A lone arginine stands out in this site on a TIGR02265 family protein from Cystobacterineae. It projects from a strand, beside a loop bearing two phenylalanines and helices rich in leucine and threonine.

The target sequence is: MPSDKNDLAQRIAICKPEDTVRGFLFKAVYGLVEQRVGSSGTDRMLMQLRIHKMPVDFFSYPAADFLRMLYTAADVLEPHYASVDEAIRACGGATVTGFFKSYVGNTLMRLVGLGDPKRVFASVDTIYSTLVSYGKRTSEELGDRRLRLHYRGDMQPIAFHEGALREALHVLRGNGSATGMAVSLDYGQYVLEWS

The binder is a nanobody, with the starting sequence: QVQLVESGGGVVQTGDSLMLSCTVSGHISSNSAVGWFRQTPRKQREFVAAISWKLGLAIYGNSVKGRFTVSRDNAKNMVYLRMNSLKPEDTAVYFCAVIKKGGLGDMDPKMYAYWGQGTQVTVSS

Predicted structure:
Amino acid sequence: MPSDKNDLAQRIAICKPEDTVRGFLFKAVYGLVEQRVGSSGTDRMLMQLRIHKMPVDFFSYPAADFLRMLYTAADVLEPHYASVDEAIRACGGATVTGFFKSYVGNTLMRLVGLGDPKRVFASVDTIYSTLVSYGKRTSEELGDRRLRLHYRGDMQPIAFHEGALREALHVLRGNGSATGMAVSLDYGQYVLEWS
Amino acid sequence: QVQLVESGGGVVQTGDSLMLSCTVSGHISSNSAVGWFRQTPRKQREFVAAISWKLGLAIYGNSVKGRFTVSRDNAKNMVYLRMNSLKPEDTAVYFCAVIKKGGLGDMDPKMYAYWGQGTQVTVSS
């Protein structure tokens, strides 16, 4: 099943002109398509999106363009996953993998502390301020190894953040789950658990 | 309201070092960043370096990486650009600017809201 184009259109419609995503997030999604599908997949994606230049890591690009790339990449990736939502989760995970390999991600993790998800996610809003220009994220402790994150003003789909947060837990602890619930189109809650 | 004033420009020789200062007056959000740009005649402003205000995260343009260092002093509301191993092609007017939104600098000058008046750096051979 292809990605939900009506959902994509609704998410694009709530983007403001000043809502941006860093170029290295685009490159992470591109890299996943290249890894799983190869040049035929990346060529299809670039042609469909009419991309002539690859995004530059430290430039900011419209959030609507990232949404278009995400949903196009998910369609290209879908045959390699159980569903299009799993492809979107994989894209979310790839952005975290790319982030931790980057200079910015490496430096941020040294500053906020490694190995303890509670400390890292206490700084979630600060971390996201280096990645995107939109939204506000807060962390709520539910237990010693359990958190709830609130992603307000965030137009990205639930599956994308589930994949990103699951990968972040795996990088930090080697395990963990992230289960999202849509409160509204741009407000999601994510329960994180790890051991 | 934010105002920025650059200082420390001048005439130096190839291979010299120079440090520029940017004094920031007014309130800066803790989730902000300050960037350095330079401009030569007939060219658009070129990104030099930027530093996040809260985090001290620095990013650099390719032409200056390894030679220039940006730093900040939150208590004094100042940002510095130390320029080592200067070359004639570093000759330019250097500007500091505050980003419109975001906790990391941006290479695109359009992402910056408040600009200083600039300070001239001239590197003679």
């Amino acid at each position: 099943m292809p990605s939900d184009k009506n959902d994509l259109a609704q998410r694009i419609a709530i983007c403001k002109p000043e809502d941006t995503v860093r170029g290295f997030l685009f490159k992470a999604v591109y890299g996943l398509v290249e890894q799983r599908v190869g040049s035929s997949g990346t060529d299809r994606m670039l042609m469909q999106l009419r991309i002539h230049k690859m995004p530059v890591d430290f430039f900011s690009y419209p959030a609507a363009d990232f949404l278009r790339m995400l949903y196009t990449a998910a369609d290209v990736l879908e045959p390699h996953y159980a569903s299009v939502d799993e492809a979107i989760r994989a894209c979310g995970g790839a952005t975290v993998t790319g982030f931790f390999k980057s200079y910015v991600g490496n430096t941020l993790m040294r500053l906020v502390g490694l190995g303890d998800p509670k400390r890292v996610f206490a700084s979630v809003d600060t971390i996201y301020s280096t990645l995107v220009s939109y939204g506000k994220r807060t962390s709520e402790e539910l237990g010693d190894r359990r958190l709830r994150l609130h992603y307000r003003g965030d137009m990205q789909p639930i599956a994308f953040h589930e994949g990103a947060l699951r990968e972040a837990l795996h990088v930090l602890r080697g395990n963990g789950s992230a289960t999202g619930m849509a409160v509204s189109l741009d407000y999601g809650q994510y329960v994180l658990e790890w051991s | 309201q934010v105002q920025l004033v650059e200082s420390g420009g001048g005439v130096v020789q190839t291979g010299d070092s120079l440090m520029l200062s940017c004094t920031v007056s007014g309130h800066i959000s803790s989730n902000s960043a300050v960037g350095w740009f330079r401009q030569t005649p007939r060219k658009q402003r070129e990104f030099v370096a930027a530093i996040s205000w809260k985090l001290g995260l620095a990013i650099y343009g390719n032409s200056v990486k390894g030679r220039f260092t940006v730093s900040r002093d939150n208590a004094k509301n100042m940002v510095y650009l130390r320029m080592n191993s200067l070359k004639p092609e570093d000759t330019a007017v250097y500007f500091c600017a505050v980003i419109k939104k975001g906790g990391l600098g941006d290479m695109d000058p359009k992402m910056y809201a408040y600009w200083g008046q600039g300070t001239q750096v001239t590197v003679s051979s």

Numbering runs sequentially along each chain and follows no antibody scheme. All structures and outcomes described here are predicted by computation, and none has been measured.

In the starting design, which serves as the initial working design, the binder's CDR3 loop meets that arginine, Arg22, and the target's Phe58 and Phe59. CDR2 lies against the helix carrying the target's Tyr103, Thr107, Leu108 and Leu111. Each step makes one substitution in the binder and is compared with the working design.

The first step, Met107Val in CDR3, lowers predicted affinity sharply. Methionine rests against the target's Phe58 and Phe59 while its backbone hydrogen-bonds to that of Phe58. With valine, no reliable binding mode emerges, perhaps because a short, branched side chain cannot follow the aromatic surfaces.

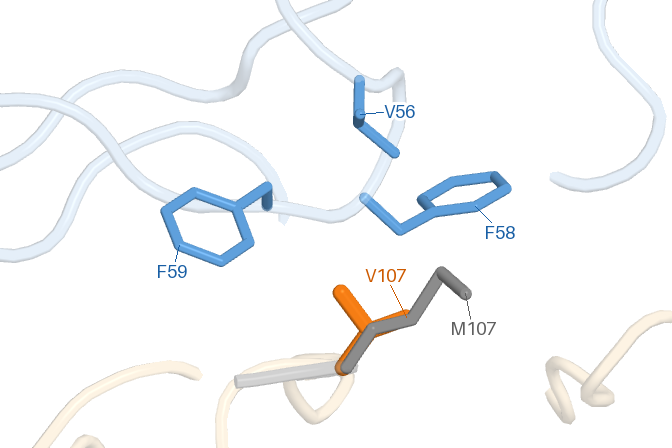
Met107Val beside the target's Val56, Phe58 and Phe59, with the old side chain gray, the new one orange and target residues blue. The close-ups each come from a single predicted structure, whose polar contacts are dashed; the text counts only contacts that most of the models share.

With Leu55Ser in CDR2, predicted affinity falls steeply. Leucine sits against the target's Leu108, Leu111 and Thr126, a largely nonpolar patch. The serine variant cannot be placed with confidence, and its small, polar side chain probably leaves the patch uncovered.

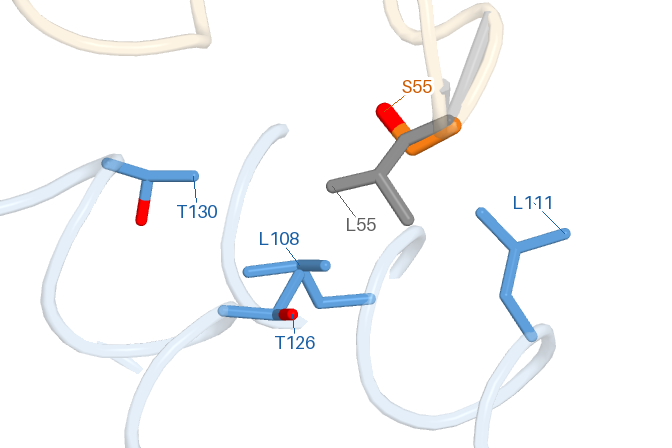
Leu55Ser, overlaid on the earlier pose, with the target's Leu108, Leu111, Thr126 and Thr130.

Gly105Asp in CDR3 brings a large fall in predicted affinity. The glycine backbone hydrogen-bonds to the target's Arg22. An acid might seem a natural partner for arginine, yet the modelled complex becomes uncertain, suggesting that this position lacks room for a side chain or needs glycine's backbone freedom.

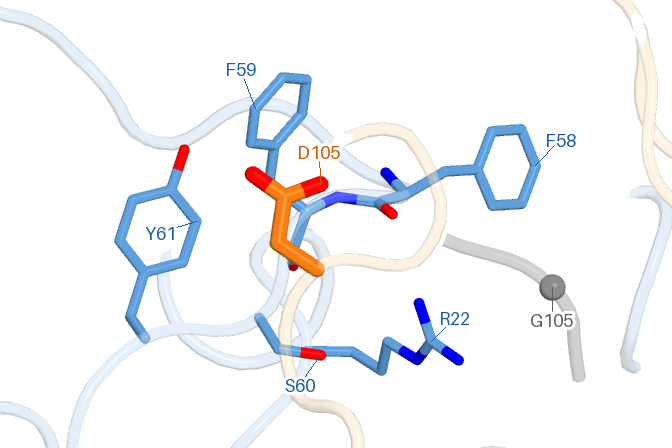
Gly105Asp, overlaid on the earlier pose, near the target's Arg22, Phe58, Phe59 and Ser60.

Predicted affinity drops far with Gly102His, also in CDR3. Glycine only grazes the target's Ser129, so lost contact hardly explains why the variant has no dependable placement. Histidine may disturb the loop, whose next residue, Gly103, forms a backbone hydrogen bond with Ser129.

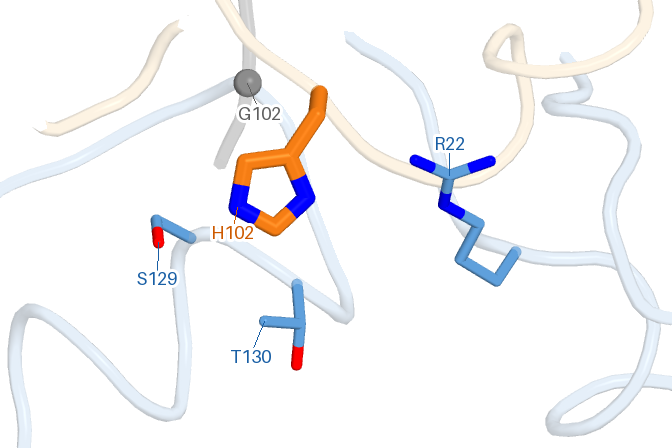
Gly102His, overlaid on the earlier pose, with the target's Arg22, Ser129 and Thr130.

Met107Ala lowers predicted affinity, though less severely than valine did. Methionine's packing on the target's Phe58 and Phe59 again gives way to an uncertain complex. Both replacements are short, which points to a need for reach; the contacts do not explain why the smaller one costs less.

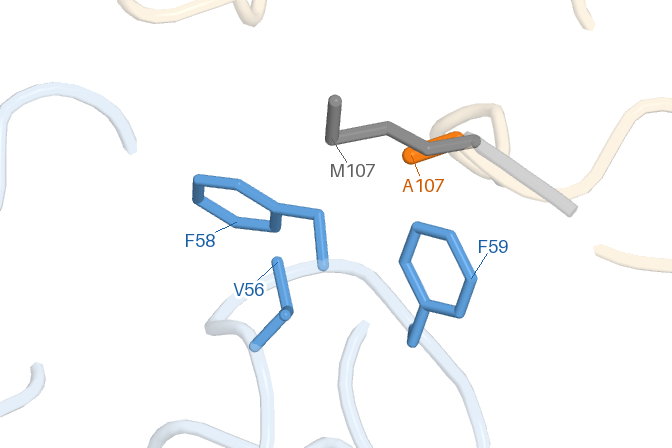
Met107Ala beside the target's Val56, Phe58 and Phe59.

In CDR1, Asn31Asp makes predicted affinity fall. Asparagine lightly brushes the target's Thr126 and Ser129, and the aspartate variant finds no convincing orientation. Such faint contacts say little about the cause, although the substitution does trade a hydrogen-bond donor for a negative charge.

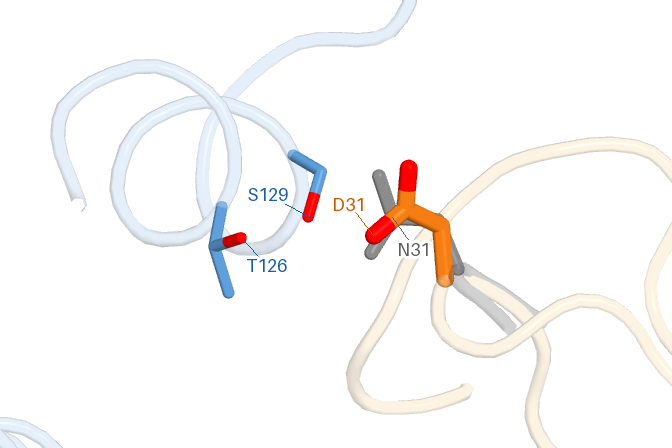
Asn31Asp with the target's Thr126 and Ser129.

The next step, Lys101Glu in CDR3, cuts predicted affinity heavily. Lysine lies against the target's Ser133, whereas glutamate leaves the arrangement of the two proteins unresolved. No salt bridge to the target is at stake, but the shorter side chain or reversed charge may suit this spot poorly.

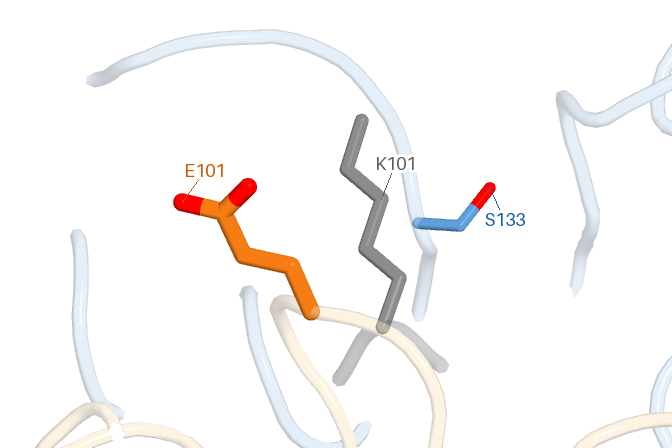
Lys101Glu, overlaid on the earlier pose, with the target's Ser133.

With Leu57Ile in CDR2, predicted affinity rises. Leucine touches the target's Thr107 and Leu108; isoleucine keeps both and adds Tyr103 and Val104. Elsewhere, the binder's Asp106 now packs against Arg22. Since the two isomers have the same size, the gain probably comes from shape, with branching nearer the backbone fitting the helix better. This variant becomes the working design.

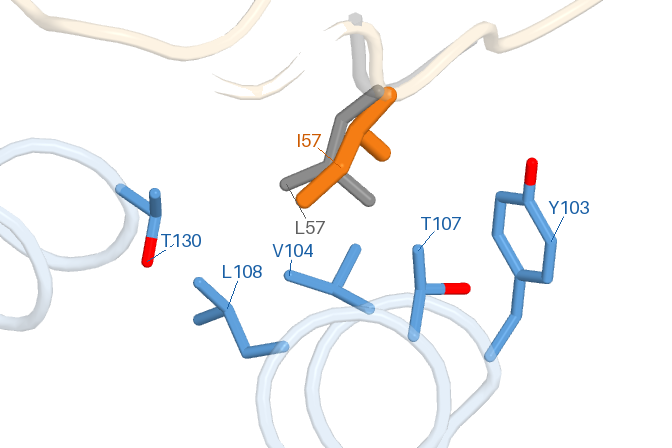
Leu57Ile among the target's Tyr103, Val104, Thr107, Leu108 and Thr130.

Predicted affinity falls with Asn31Leu. In the working design, this asparagine now hydrogen-bonds to the target's Thr126 and rests on Ser129, whereas leucine makes no lasting contact. The binder's Ile57 and Ala58 also lose their contacts with Tyr103, and Lys101 loses a hydrogen bond to the backbone of Ser133. Together with the aspartate result, this suggests that a neutral, polar amide helps seat the binder.

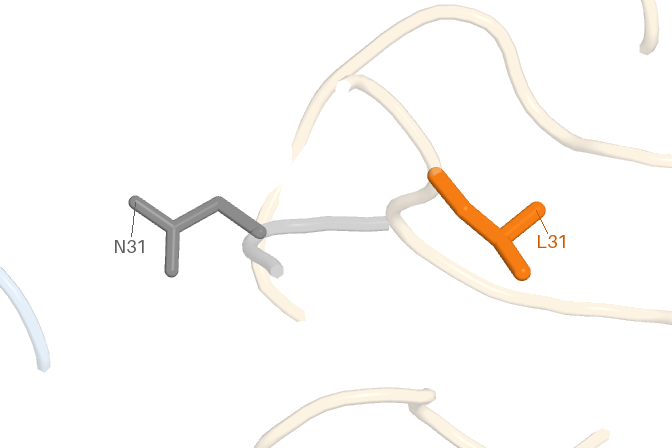
Asn31Leu, with the old binder overlaid on the new pose and no target residue near enough to draw.

Gly105Tyr sends predicted affinity down sharply. Where glycine offers its backbone to the target's Arg22, tyrosine yields no trustworthy complex. An acid and an aromatic ring fare similarly here, so the likely problem is the presence of a side chain, whatever its chemistry.

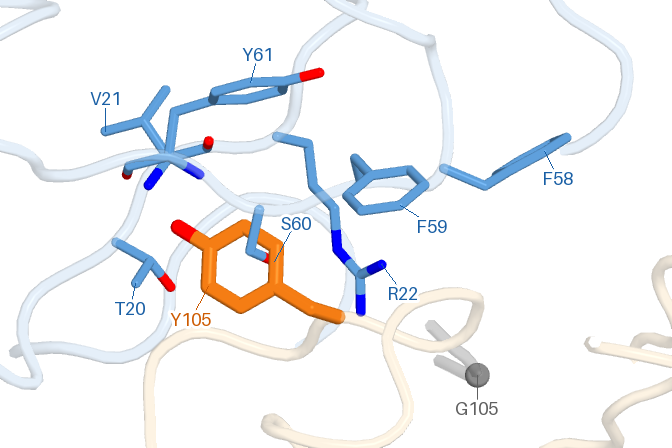
Gly105Tyr, overlaid on the earlier pose, near the target's Thr20, Arg22, Phe58 and Tyr61.

At the neighbouring position, Leu104Gly causes a steep loss of predicted affinity. Leucine nestles among the target's Arg22, Phe58, Val104 and Thr130, and its backbone hydrogen-bonds to Arg22. The glycine variant has no well-defined placement, presumably because it empties the space where strand, loop and helices meet and also loosens CDR3.

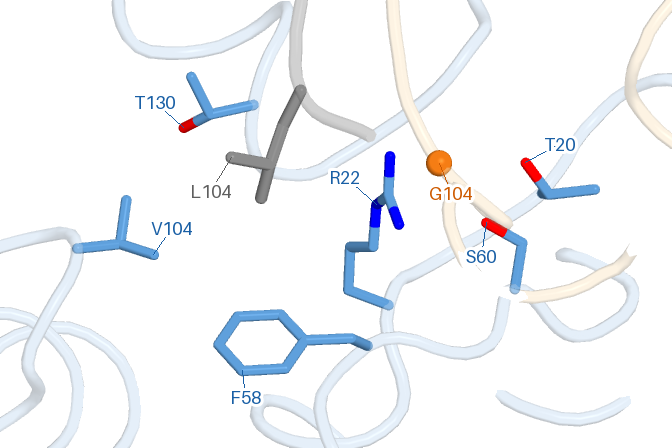
Leu104Gly, overlaid on the earlier pose, among the target's Arg22, Phe58, Val104 and Thr130.

Under Leu55Asp, predicted affinity falls a long way. Leucine's packing on the target's Leu108, Leu111 and Thr126 is replaced by a complex too uncertain to interpret. Like serine, aspartate probably supplies too little nonpolar surface, and its charge would be costly to bury.

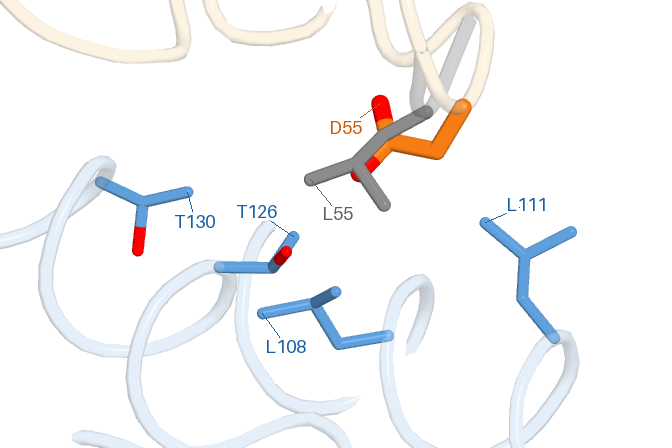
Leu55Asp, overlaid on the earlier pose, with the target's Leu108, Leu111, Thr126 and Thr130.

Ala58Thr in CDR2 leaves predicted affinity essentially unchanged. Threonine retains alanine's backbone hydrogen bond to the target's Tyr103 and adds one from its side chain. The new bond may merely repay the cost of taking the hydroxyl out of water. The working design keeps alanine.

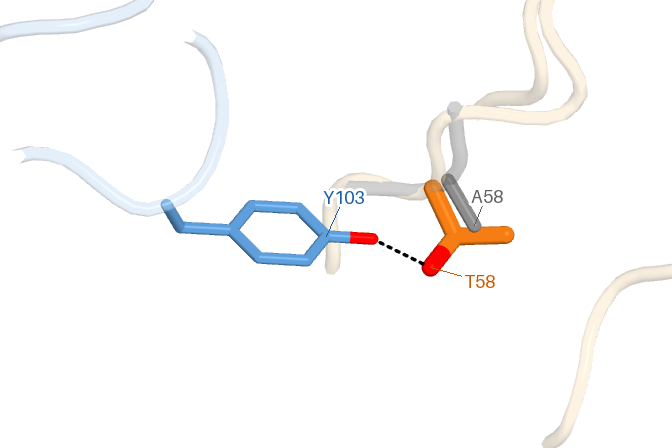
Ala58Thr with the target's Tyr103.

A large drop in predicted affinity follows Asp106Thr in CDR3. Aspartate forms a salt bridge with the target's Arg22, hydrogen-bonds to Ser60 and packs against Arg22 and Phe59. Threonine gives no credible binding mode. Its hydroxyl can still form hydrogen bonds, but it cannot balance the arginine's charge, which is probably the main loss.

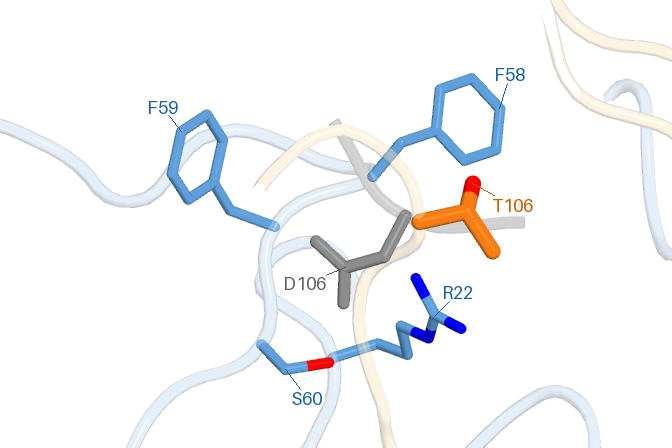
Asp106Thr, overlaid on the earlier pose, with the target's Arg22, Phe58, Phe59 and Ser60.

Asp108Asn, also in CDR3, raises predicted affinity. Both side chains lie against the target's Phe59, but asparagine adds a hydrogen bond to the backbone of Ser60, plausibly because an amide can donate where a carboxylate cannot. The binder's Asp106 gains packing on Ser60, and its Met111 on Thr20. In exchange, Asn31 loses its packing on Ser129, and Ala58 its bond to Tyr103. The substitution joins Ile57 in the working design.

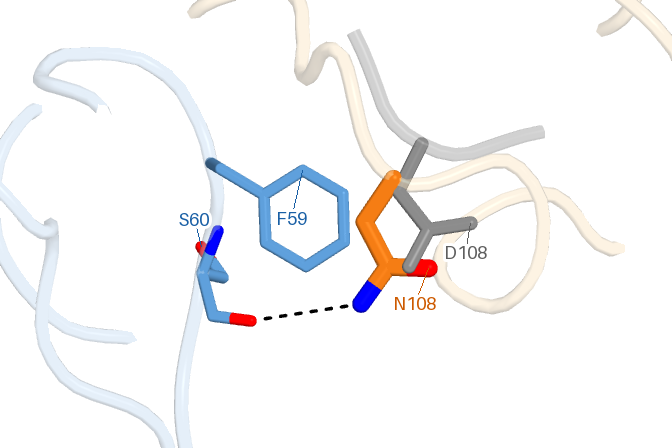
Asp108Asn with the target's Phe59 and Ser60.

With Ile59Val in CDR2, predicted affinity falls markedly. Isoleucine packs against the target's Phe58, which valine scarcely reaches, and the binder's Ile57 loses contact with the target's Val104. Removing a single carbon thus appears to loosen the fit of CDR2 beyond the substituted position.

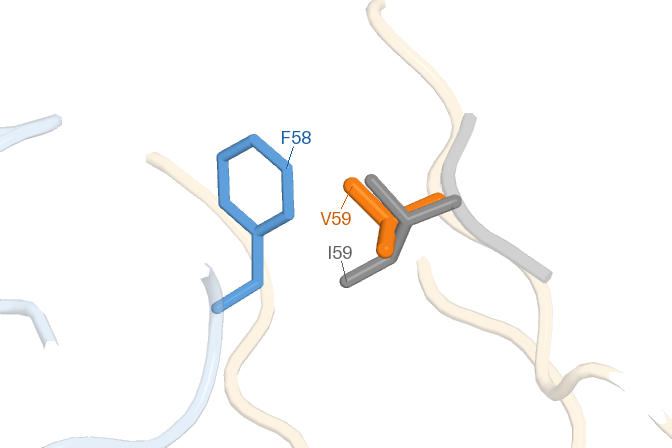
Ile59Val with the target's Phe58.

The best design overall carries Leu57Ile and Asp108Asn. Its predicted affinity is far above that of the starting design, and its interface is modelled with confidence.

Its sequence is: QVQLVESGGGVVQTGDSLMLSCTVSGHISSNSAVGWFRQTPRKQREFVAAISWKLGIAIYGNSVKGRFTVSRDNAKNMVYLRMNSLKPEDTAVYFCAVIKKGGLGDMNPKMYAYWGQGTQVTVSS

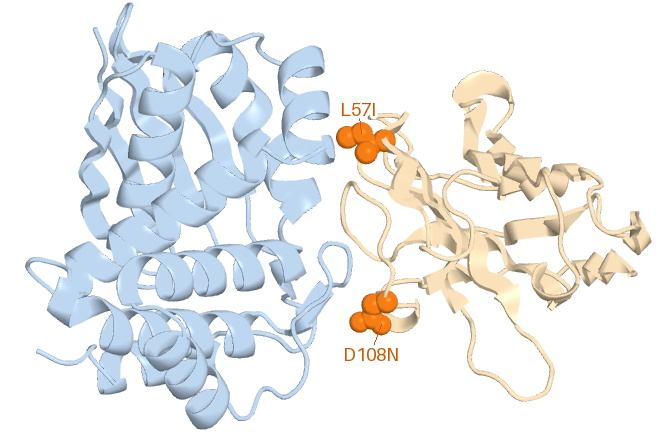
The final complex, with the target pale blue, the binder pale orange and the side chains that differ from the start as orange spheres.

For this target, the predictions favor a binder that pairs Arg22 with an acid and covers the surrounding nonpolar surface closely. In CDR3, this means aspartate at 106 for the target's Arg22 and Ser60, leucine at 104 between the target's Phe58 and Val104, and a long methionine at 107 across Phe58 and Phe59. A neutral amide at 108 suits the Ser60 backbone, while glycines at 102 and 105 and lysine at 101 are best retained. In CDR2, the predictions favor leucine at 55 against the target's Leu108 and Leu111, isoleucine at 57 along the same helix, and isoleucine at 59 to reach Phe58. Binder position 58 tolerates alanine or threonine, and position 31 in CDR1 prefers asparagine.

The changes to avoid are those that shorten the hydrophobic side chains, put polar groups against the target's leucines, add bulk at the tested glycines, or remove the charge facing Arg22. Extra negative charge is no general remedy for that arginine, since every acid introduced lowers predicted affinity.